Reshaping a nanobody against a cyanobacterial HMA domain

The target, an HMA domain-containing protein from Cyanophyceae, presents a largely helical patch where alanine, leucine and valine lie beside charged lysine and glutamate. A binder must cover the nonpolar surface without stranding those charges away from water and hydrogen-bonding partners.

The target sequence: MTVEIKVTSMVCQACANTVTKAIKSLDAEADIKINLETKIVNINGTPSETEIKEAIAAVGHTVD

The starting binder, a nanobody of 123 residues: QVQLVESGGGLAQAGGSLRLSCAASGRTSSIAIMAWFRQPPGKEREFVAAGEWRGGSTYYADSVKGRFTISRDNAKNTVYLQMNSLKPEDTAVYYCAALLRLSSRGSNRSLYWGQGTQVTVSS

Predicted structure:
């Protein structure tokens, strides 16, 4: 249900928006919270951690 | 679940243009994002561009912004990379990738790769 992922390449709000859109492409109803200071993304939805990591990579971001 | 075939690679002069194509087959209705990556000689594979299959959002690496454009043809299940103002540093094997939505039973993978097409830009 809840997945927590660190996205080390995420340095600004535009990056956070991109990551959010990528995850929403898998599950439009996902609840996504992003902290830019820690680079932590919290996801509550249907995608697995692996699927979320692949979505983030597909739009050019690095997952720890 | 999905097969991707790249084409359109080849030799170009600096300042020139090429258009890459990636034809998708199989479970194409599950595609959420199509992307292009490249692997320059002796370097790791790097992100180039991506686009949402059903939306209008596109994403570009800084090194290609303003020069490359990702687009799609829904009737042909094909995504394109228009590469303008080519530079020698654009020389690489270009890979198409597809991110599939959660509709597949039991799959741990949502990102699928093509075989690659060589692009060489001479000065």
């Amino acid at each position: 249900m809840t997945v927590e992922i660190k996205v080390t390449s995420m340095v600004c709000q535009a990056c956070a928006n991109t990551v959010t859109k990528a995850i929403k492409s898998l599950d439009a109803e996902a609840d996504i919270k992003i902290n830019l200071e820690t680079k932590i993304v919290n996801i509550n939805g249907t995608p697995s951690e692996t699927e979320i990591k692949e979505a983030i990579a597909a739009v050019g971001h690095t997952v720890d | 679940q999905v097969q991707l075939v790249e084409s359109g690679g080849g030799l170009a002069q600096a300042g020139g243009s090429l258009r890459l194509s990636c034809a998708a087959s199989g479970r194409t209705s599950s595609i959420a994002i199509m992307a292009w990556f490249r692997q320059p000689p002796g370097k790791e594979r790097e992100f180039v561009a991506a686009g949402e299959w059903r939306g209008g959002s596109t994403y570009y690496a800084d090194s290609v912004k303003g020069r490359f454009t990702i687009s799609r043809d829904n009737a042909k299940n094909t995504v394109y990379l228009q590469m303008n103002s080519l530079k020698p540093e654009d020389t690489a094997v270009y890979y198409c990738a597809a991110l599939l939505r959660l509709s597949s039973r039991g799959s741990n993978r949502s990102l699928y790769w093509g075989q690659g097409t060589q692009v060489t830009v001479s000065s």

All structures and binding effects here come from computation, not measurement. Numbering runs sequentially along each chain rather than following an antibody scheme. Each round makes substitutions in the binder and compares the result with the reference, the best design so far, which is initially the starting nanobody.

Round 1 puts phenylalanine in place of Leu99 and glycine in place of Leu111, both in the CDR3 loop. Leu99 rests on target Leu26, Glu54 and Ala55, while Leu111 lies against Glu54 and hydrogen-bonds to it through the backbone. The pair is predicted to weaken binding greatly. No reliable complex emerges, so there are no new contacts to read. The ring may crowd its site, or glycine may loosen the loop.

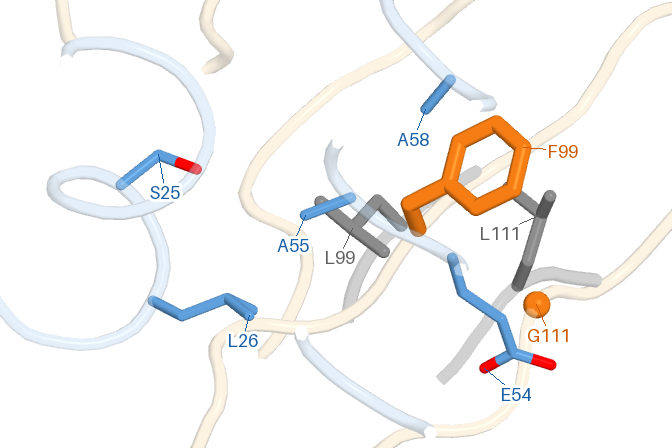
Phe99 and Gly111 overlaid on the reference pose near target Leu26, Glu54 and Ala55, with old side chains gray, new ones orange and target residues blue. Here and below, any dashes link polar atoms that lie close in one sampled model; some don't hold up in repeat predictions, and the text doesn't count them.

Round 2 tries tyrosine in place of Ala32, which touches target Ser25 from CDR1, and phenylalanine in place of Leu111, the neighbor of target Glu54. There is reason to expect that this makes binding much weaker. The binder's placement becomes uncertain, perhaps because one of the rings is too bulky.

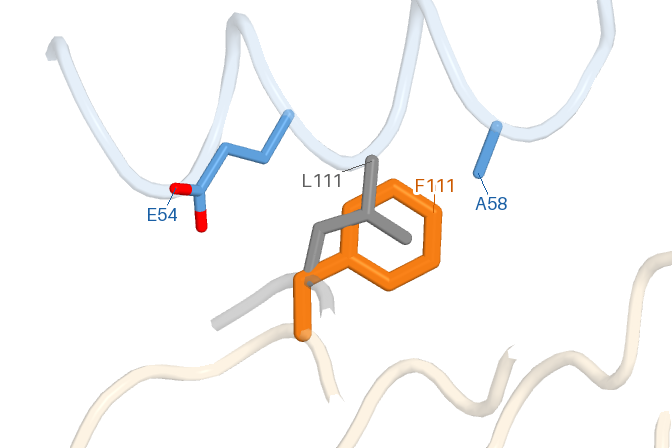
Phenylalanine in place of Leu111, with target Glu54 and Ala58.

Round 3 brings glutamine in place of Ala32 and glycine in place of Ile33. Both old residues touch target Ser25, and Ile33 also covers Ala22. In the prediction, this weakens binding to the target, and the pose is unresolved. Glycine has no side chain to cover the helix, a plausible cost, though glutamine could contribute.

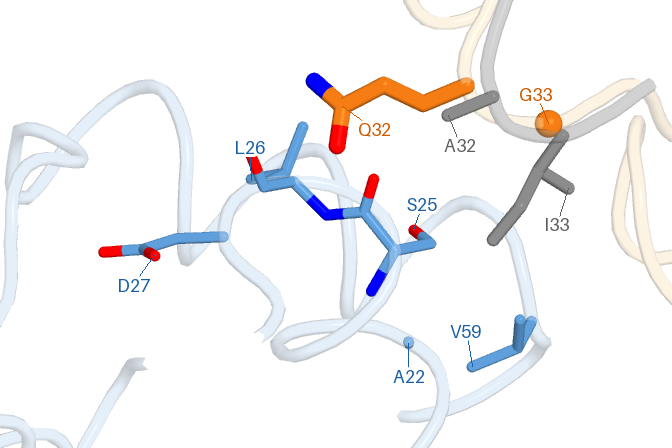
Gln32 and Gly33 overlaid on the reference pose near target Ala22 and Ser25.

Round 4 has phenylalanine in place of Ser107, which grazes target Glu51, and alanine in place of Leu111, which leans on Glu54. Against the target, these make for a far worse predicted binder, with no dependable pose. Alanine can keep a backbone hydrogen bond, so any harm at position 111 may come from losing leucine's nonpolar bulk.

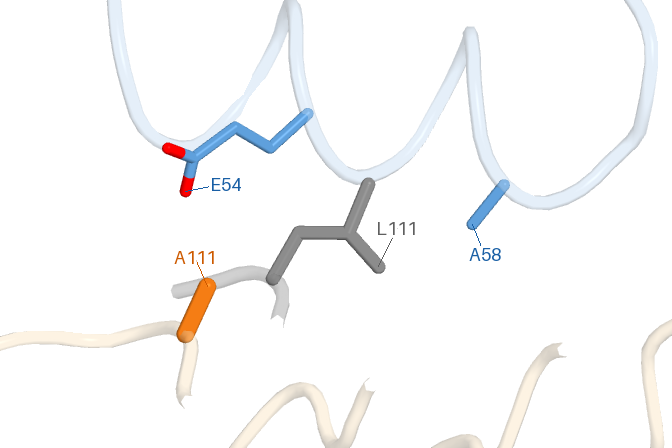
Alanine in place of Leu111, with target Glu54 and Ala58.

Round 5 sets leucine in place of Ile33, which covers target Ala22 and Ser25, and proline in place of Leu99, which meets Leu26, Glu54 and Ala55. Versus the reference, the variant is probably much the weaker binder. Its position cannot be settled. Proline is the likelier cause, since it restricts the backbone and removes an amide hydrogen.

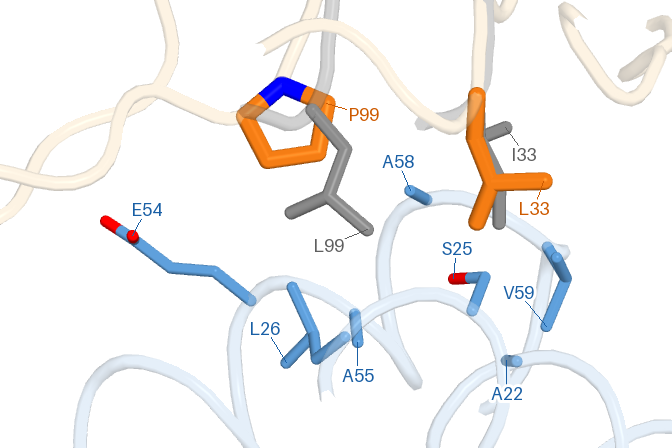
Leu33 and Pro99 overlaid on the reference pose near target Ala22, Ser25, Leu26 and Ala55.

Round 6 uses asparagine in place of the binder's Arg54, a CDR2 residue without a lasting target contact, and alanine in place of Leu102, which touches target Pro47 and Glu51. Introduce these and what you get is essentially no shift in predicted binding, so the reference stays. Asn54 also makes no lasting contact, and Ala102 keeps only Pro47. A full leucine seems dispensable here.

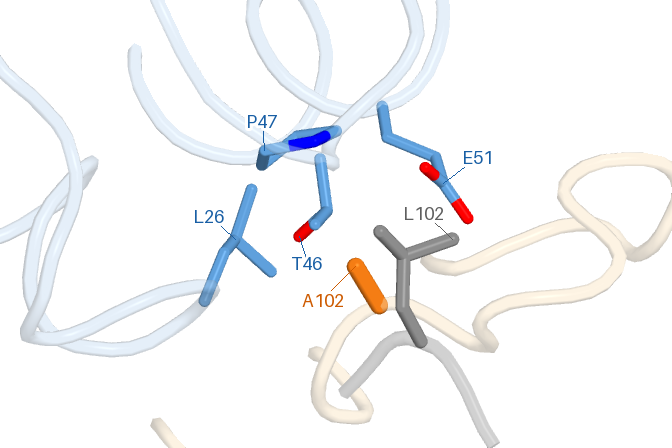
Alanine in place of Leu102, with target Pro47 and Glu51.

Round 7 puts phenylalanine in place of the binder's Tyr59 in CDR2, and asparagine in place of Ser110 in CDR3. Tyr59 covers target Thr18 and Val59, while Ser110 hydrogen-bonds to Glu54 through backbone and side chain. The pair improves modelled binding and becomes the reference. Phe59 keeps the tyrosine's partners and adds target Lys21. Asn110 retains the backbone bond, loses the side-chain bond and settles against Glu51, while binder Leu99 gains target Ala58. Broader packing may explain the gain, but neither substitution can be credited alone.

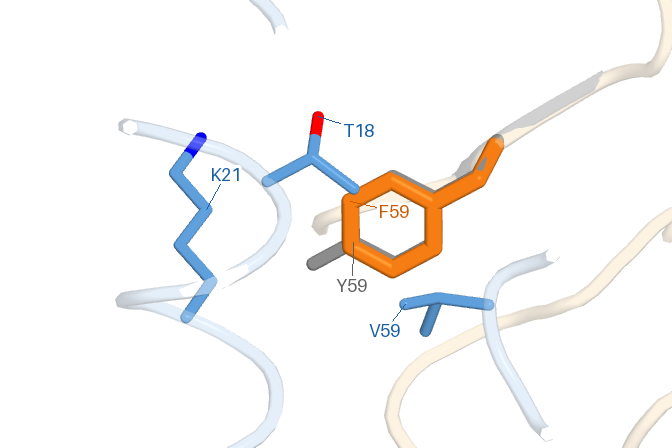
Phenylalanine in place of binder Tyr59, with target Thr18, Lys21 and Val59.

Round 8 tries lysine in place of both Arg101, which lies against target Leu26, and Leu111, which lies against Glu54. There is reason to expect far weaker binding, and no trustworthy complex forms. A positive charge near glutamate looks attractive on paper, but leucine's branched, nonpolar shape may matter more.

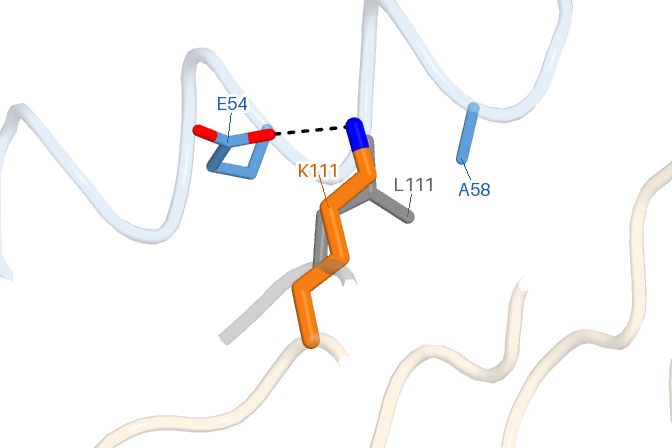
Lysine in place of Leu111, with target Glu54 and Ala58.

Round 9 brings tyrosine in place of Ile33, which touches target Ala22 and Ser25, and tyrosine in place of Phe59, which touches Thr18, Lys21 and Val59. This strengthens computed binding to the target, and both are carried forward. Tyr33 spans target Ala22 and Val59. The restored Tyr59 gives up Lys21, which now forms a salt bridge with binder Glu52. Binder Ala32, Ala50 and Arg101 lose their packing against target Ser25, Val59 and Leu26, respectively. A broad ring over nonpolar surface and a new charge pair plausibly outweigh those losses.

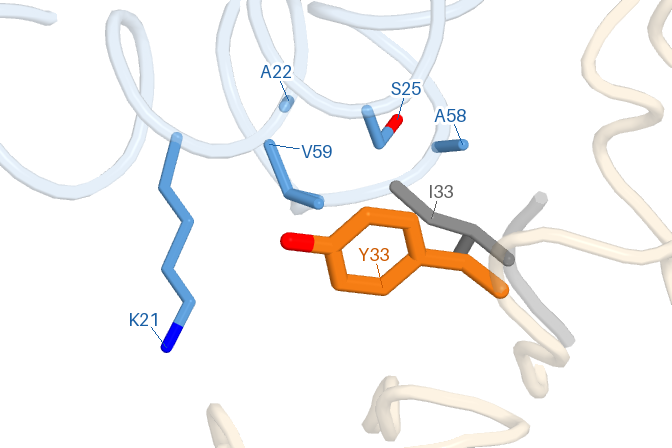
Tyrosine in place of Ile33, with target Lys21, Ala22, Ser25 and Val59.

Round 10 has glycine in place of Ser57, which hydrogen-bonds to target Lys21, and asparagine in place of Leu99, now resting on Glu54, Ala55 and Ala58. These are expected to make for a much worse binder. The pose is uncertain, but both could hurt: glycine removes a hydroxyl, and asparagine brings a polar amide to target methyl groups.

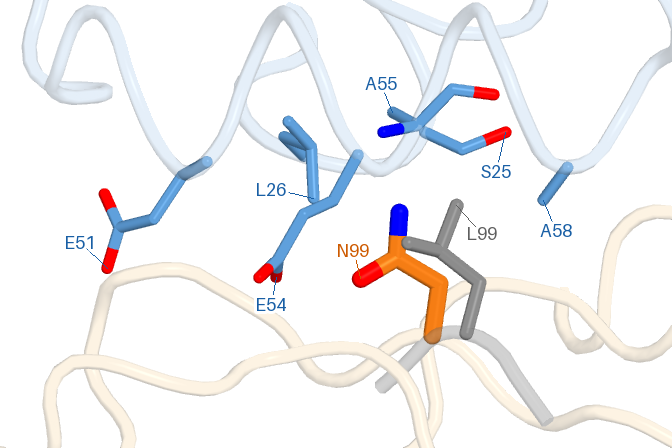
Asparagine in place of Leu99, with target Glu54, Ala55 and Ala58.

Round 11 sets asparagine in place of Glu52, the salt-bridge partner of target Lys21, and arginine in place of Ser103, which has no persistent contact. Versus the reference, this variant is probably the weaker binder by far. It adopts a different pose, where neither new residue holds on to the target. Losing the charge pair may have removed an anchor.

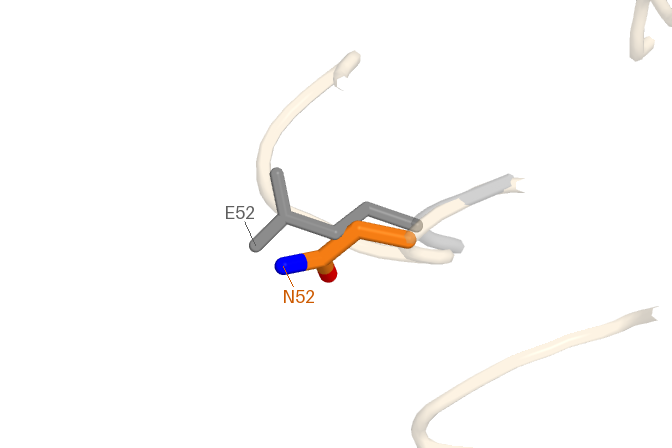
Asparagine in place of Glu52, with the earlier binder overlaid on the variant's pose and no target residue near enough to draw.

Round 12 uses arginine in place of Ser57, the hydrogen-bond partner of target Lys21, and phenylalanine in place of Asn110, which touches Glu51 and bonds to Glu54 through its backbone. Introduce these and the prediction is a steep decline in binding, with no secure placement. Arginine could repel the lysine, and a large nonpolar ring may sit badly among glutamates.

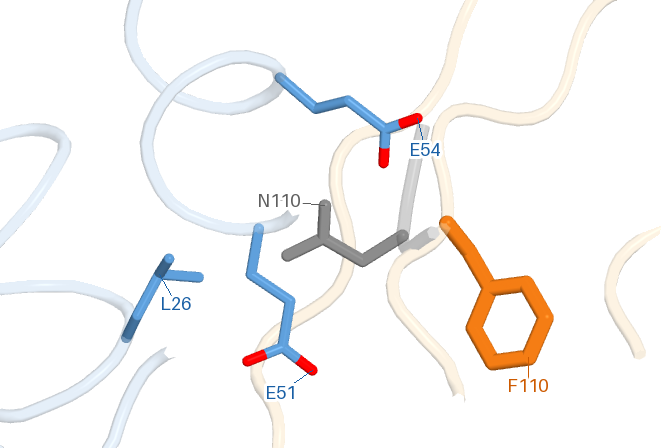
Phenylalanine in place of Asn110, overlaid on the reference pose near target Leu26, Glu51 and Glu54.

Round 13 puts asparagine in place of Ser103, which has no regular partner, and serine in place of Asn108, which brushes target Thr50. The pair is predicted to weaken binding. Asn103 finds no partner either, and Ser108 skims Thr50 and Glu54. Binder Arg109 gains contact with target Glu54, while Asn110 loses Glu51. These small shifts do not clearly explain the decline.

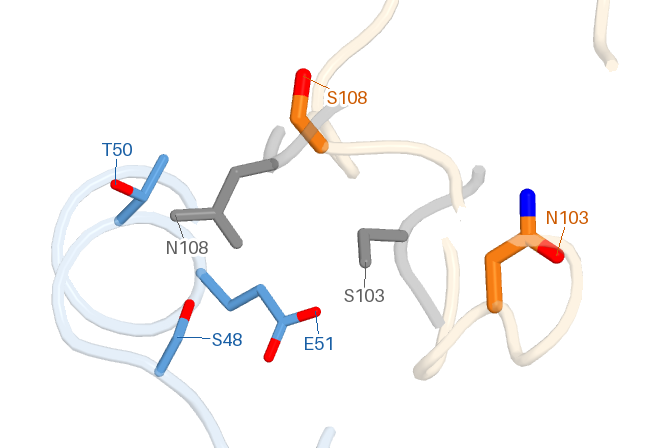
Asn103 and Ser108 in the binder, with target Ser48, Thr50 and Glu51.

Round 14 tries alanine in place of Leu99, which covers target Glu54, Ala55 and Ala58, and tyrosine in place of Arg101, which just reaches Ser25 and Leu26. There is reason to expect much weaker binding, and the complex is poorly defined. Alanine may leave a gap. Together with the earlier changes at position 99, this suggests a need for leucine's particular size and shape.

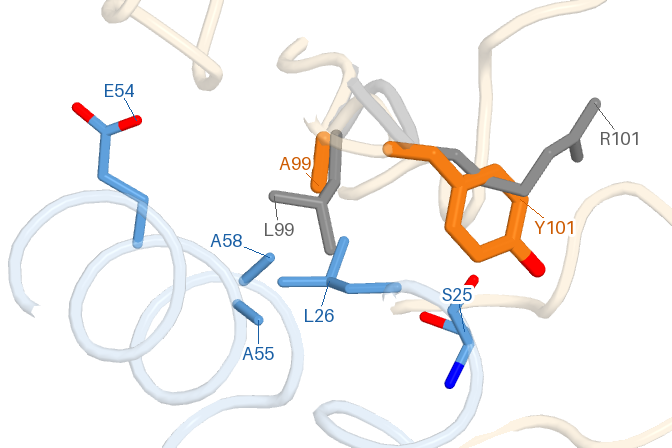
Ala99 and Tyr101 overlaid on the reference pose near target Leu26, Glu54, Ala55 and Ala58.

Round 15 brings threonine in place of Tyr33, which spans target Ala22 and Val59, and arginine in place of Asn108, at the edge of Thr50. This sharply weakens modelled binding to the target, leaving the pose in doubt. Threonine probably cannot cover the same surface as the ring, although arginine may share responsibility.

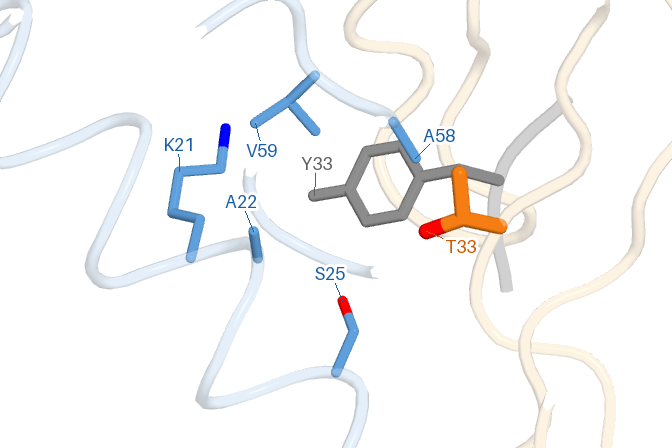
Threonine in place of Tyr33, with target Ala22 and Val59.

Round 16 has threonine in place of the binder's Tyr59, which covers target Thr18 and Val59, and alanine in place of Leu111, beside Glu54. These make for a far worse computed binder, without a credible pose. Both shed nonpolar surface, but alanine at 111 also accompanied the large drop in round 4, so threonine's own effect is unclear.

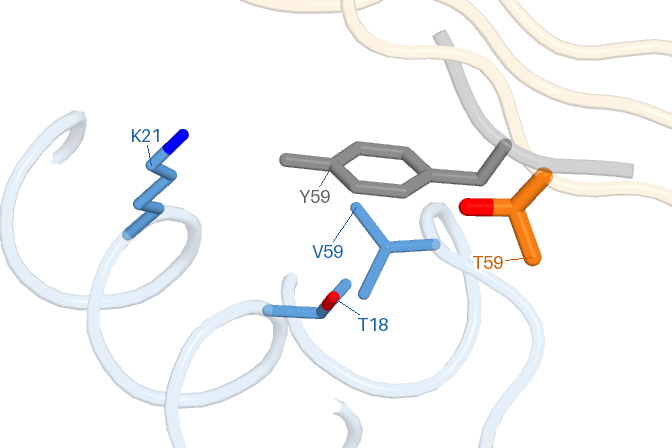
Threonine in place of binder Tyr59, with target Thr18, Lys21 and Val59.

Round 17 sets asparagine in place of Tyr33, over target Ala22 and Val59, and threonine in place of Asn110, beside Glu51 and Glu54. Versus the reference, the variant is probably a much weaker binder. No convincing arrangement appears. Asparagine is a small, polar cover for a nonpolar patch, and threonine's branching might strain CDR3.

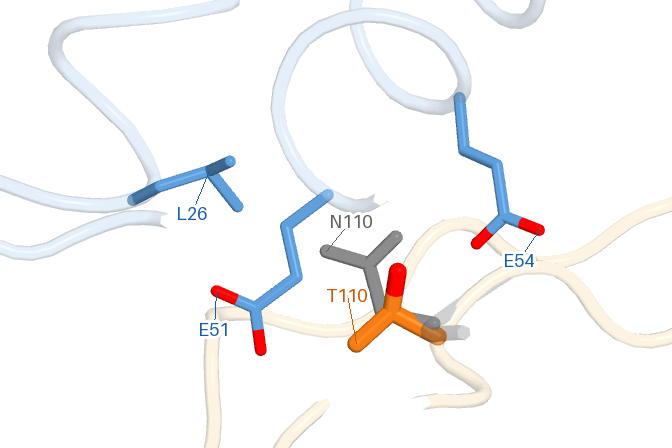
Threonine in place of Asn110, overlaid on the reference pose near target Leu26, Glu51 and Glu54.

Round 18 uses lysine in place of Asn108, which grazes target Thr50, and serine in place of Asn110, which touches Glu51 and bonds to Glu54 through its backbone. Introduce these and what you get is an improvement in predicted binding, and a new reference. Lys108 only brushes Thr50 and Glu51, though its charge may suit this acidic edge. Ser110 nestles against Leu26 and Glu51, keeps the backbone bond, and adds hydrogen bonds to Glu54 and the backbone of Glu51. Binder Leu102 gains a backbone-to-backbone bond with target Leu26, and Leu111 reaches Ala58, while Tyr33 loses Ala22 and Leu99 loses Glu54. Closer seating of CDR3 is a plausible explanation, with the credit undivided.

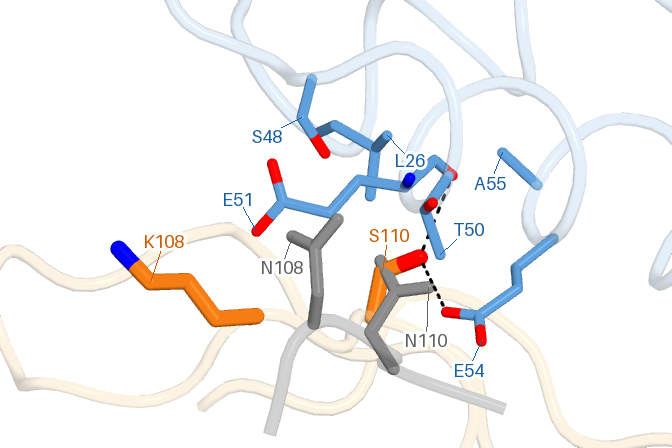
Lys108 and Ser110 in the binder, with target Leu26, Thr50, Glu51 and Glu54.

The round 18 design is the best overall: QVQLVESGGGLAQAGGSLRLSCAASGRTSSIAYMAWFRQPPGKEREFVAAGEWRGGSTYYADSVKGRFTISRDNAKNTVYLQMNSLKPEDTAVYYCAALLRLSSRGSKRSLYWGQGTQVTVSS

It is predicted to bind far better than the starting nanobody, with a confidently modelled interface. Because positions 59 and 110 have returned to their original residues, it differs only by tyrosine in place of Ile33 and lysine in place of Asn108.

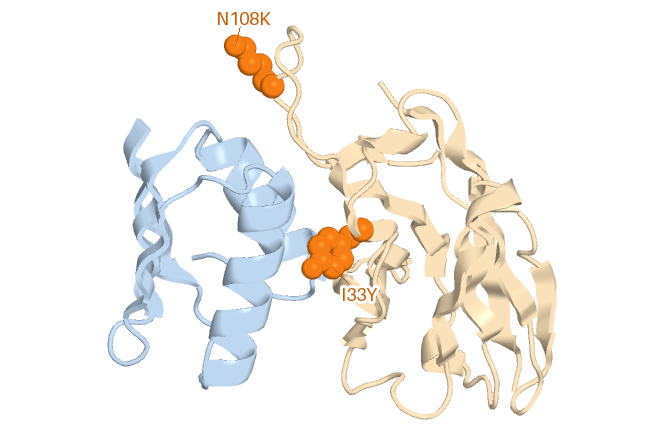
The whole final complex, with the target pale blue, the binder pale orange and the side chains that differ from the start as orange spheres.

The predictions favor a binder that surrounds target Val59 with rings: Tyr33, which also meets target Ser25, framework Phe47, and tyrosine or phenylalanine at 59. They favor leucine at 99, over target Leu26, Ala55 and Ala58, and at 111, against Glu54 and Ala58. Target Lys21 is served by an acid at binder position 52 and a small hydroxyl at 57. Target Glu51 and Glu54 suit a small polar residue at 110, with Arg109 forming a salt bridge to Glu54 and Lys108 nearby. Binder positions 54 and 102 appear more forgiving.

The changes to avoid, on these predictions, are replacing Leu99 or Leu111, shrinking position 33 or 59, removing the partners of target Lys21, and putting bulky or branched side chains at 110. Since every substitution is tested in a pair, each of these preferences remains an inference.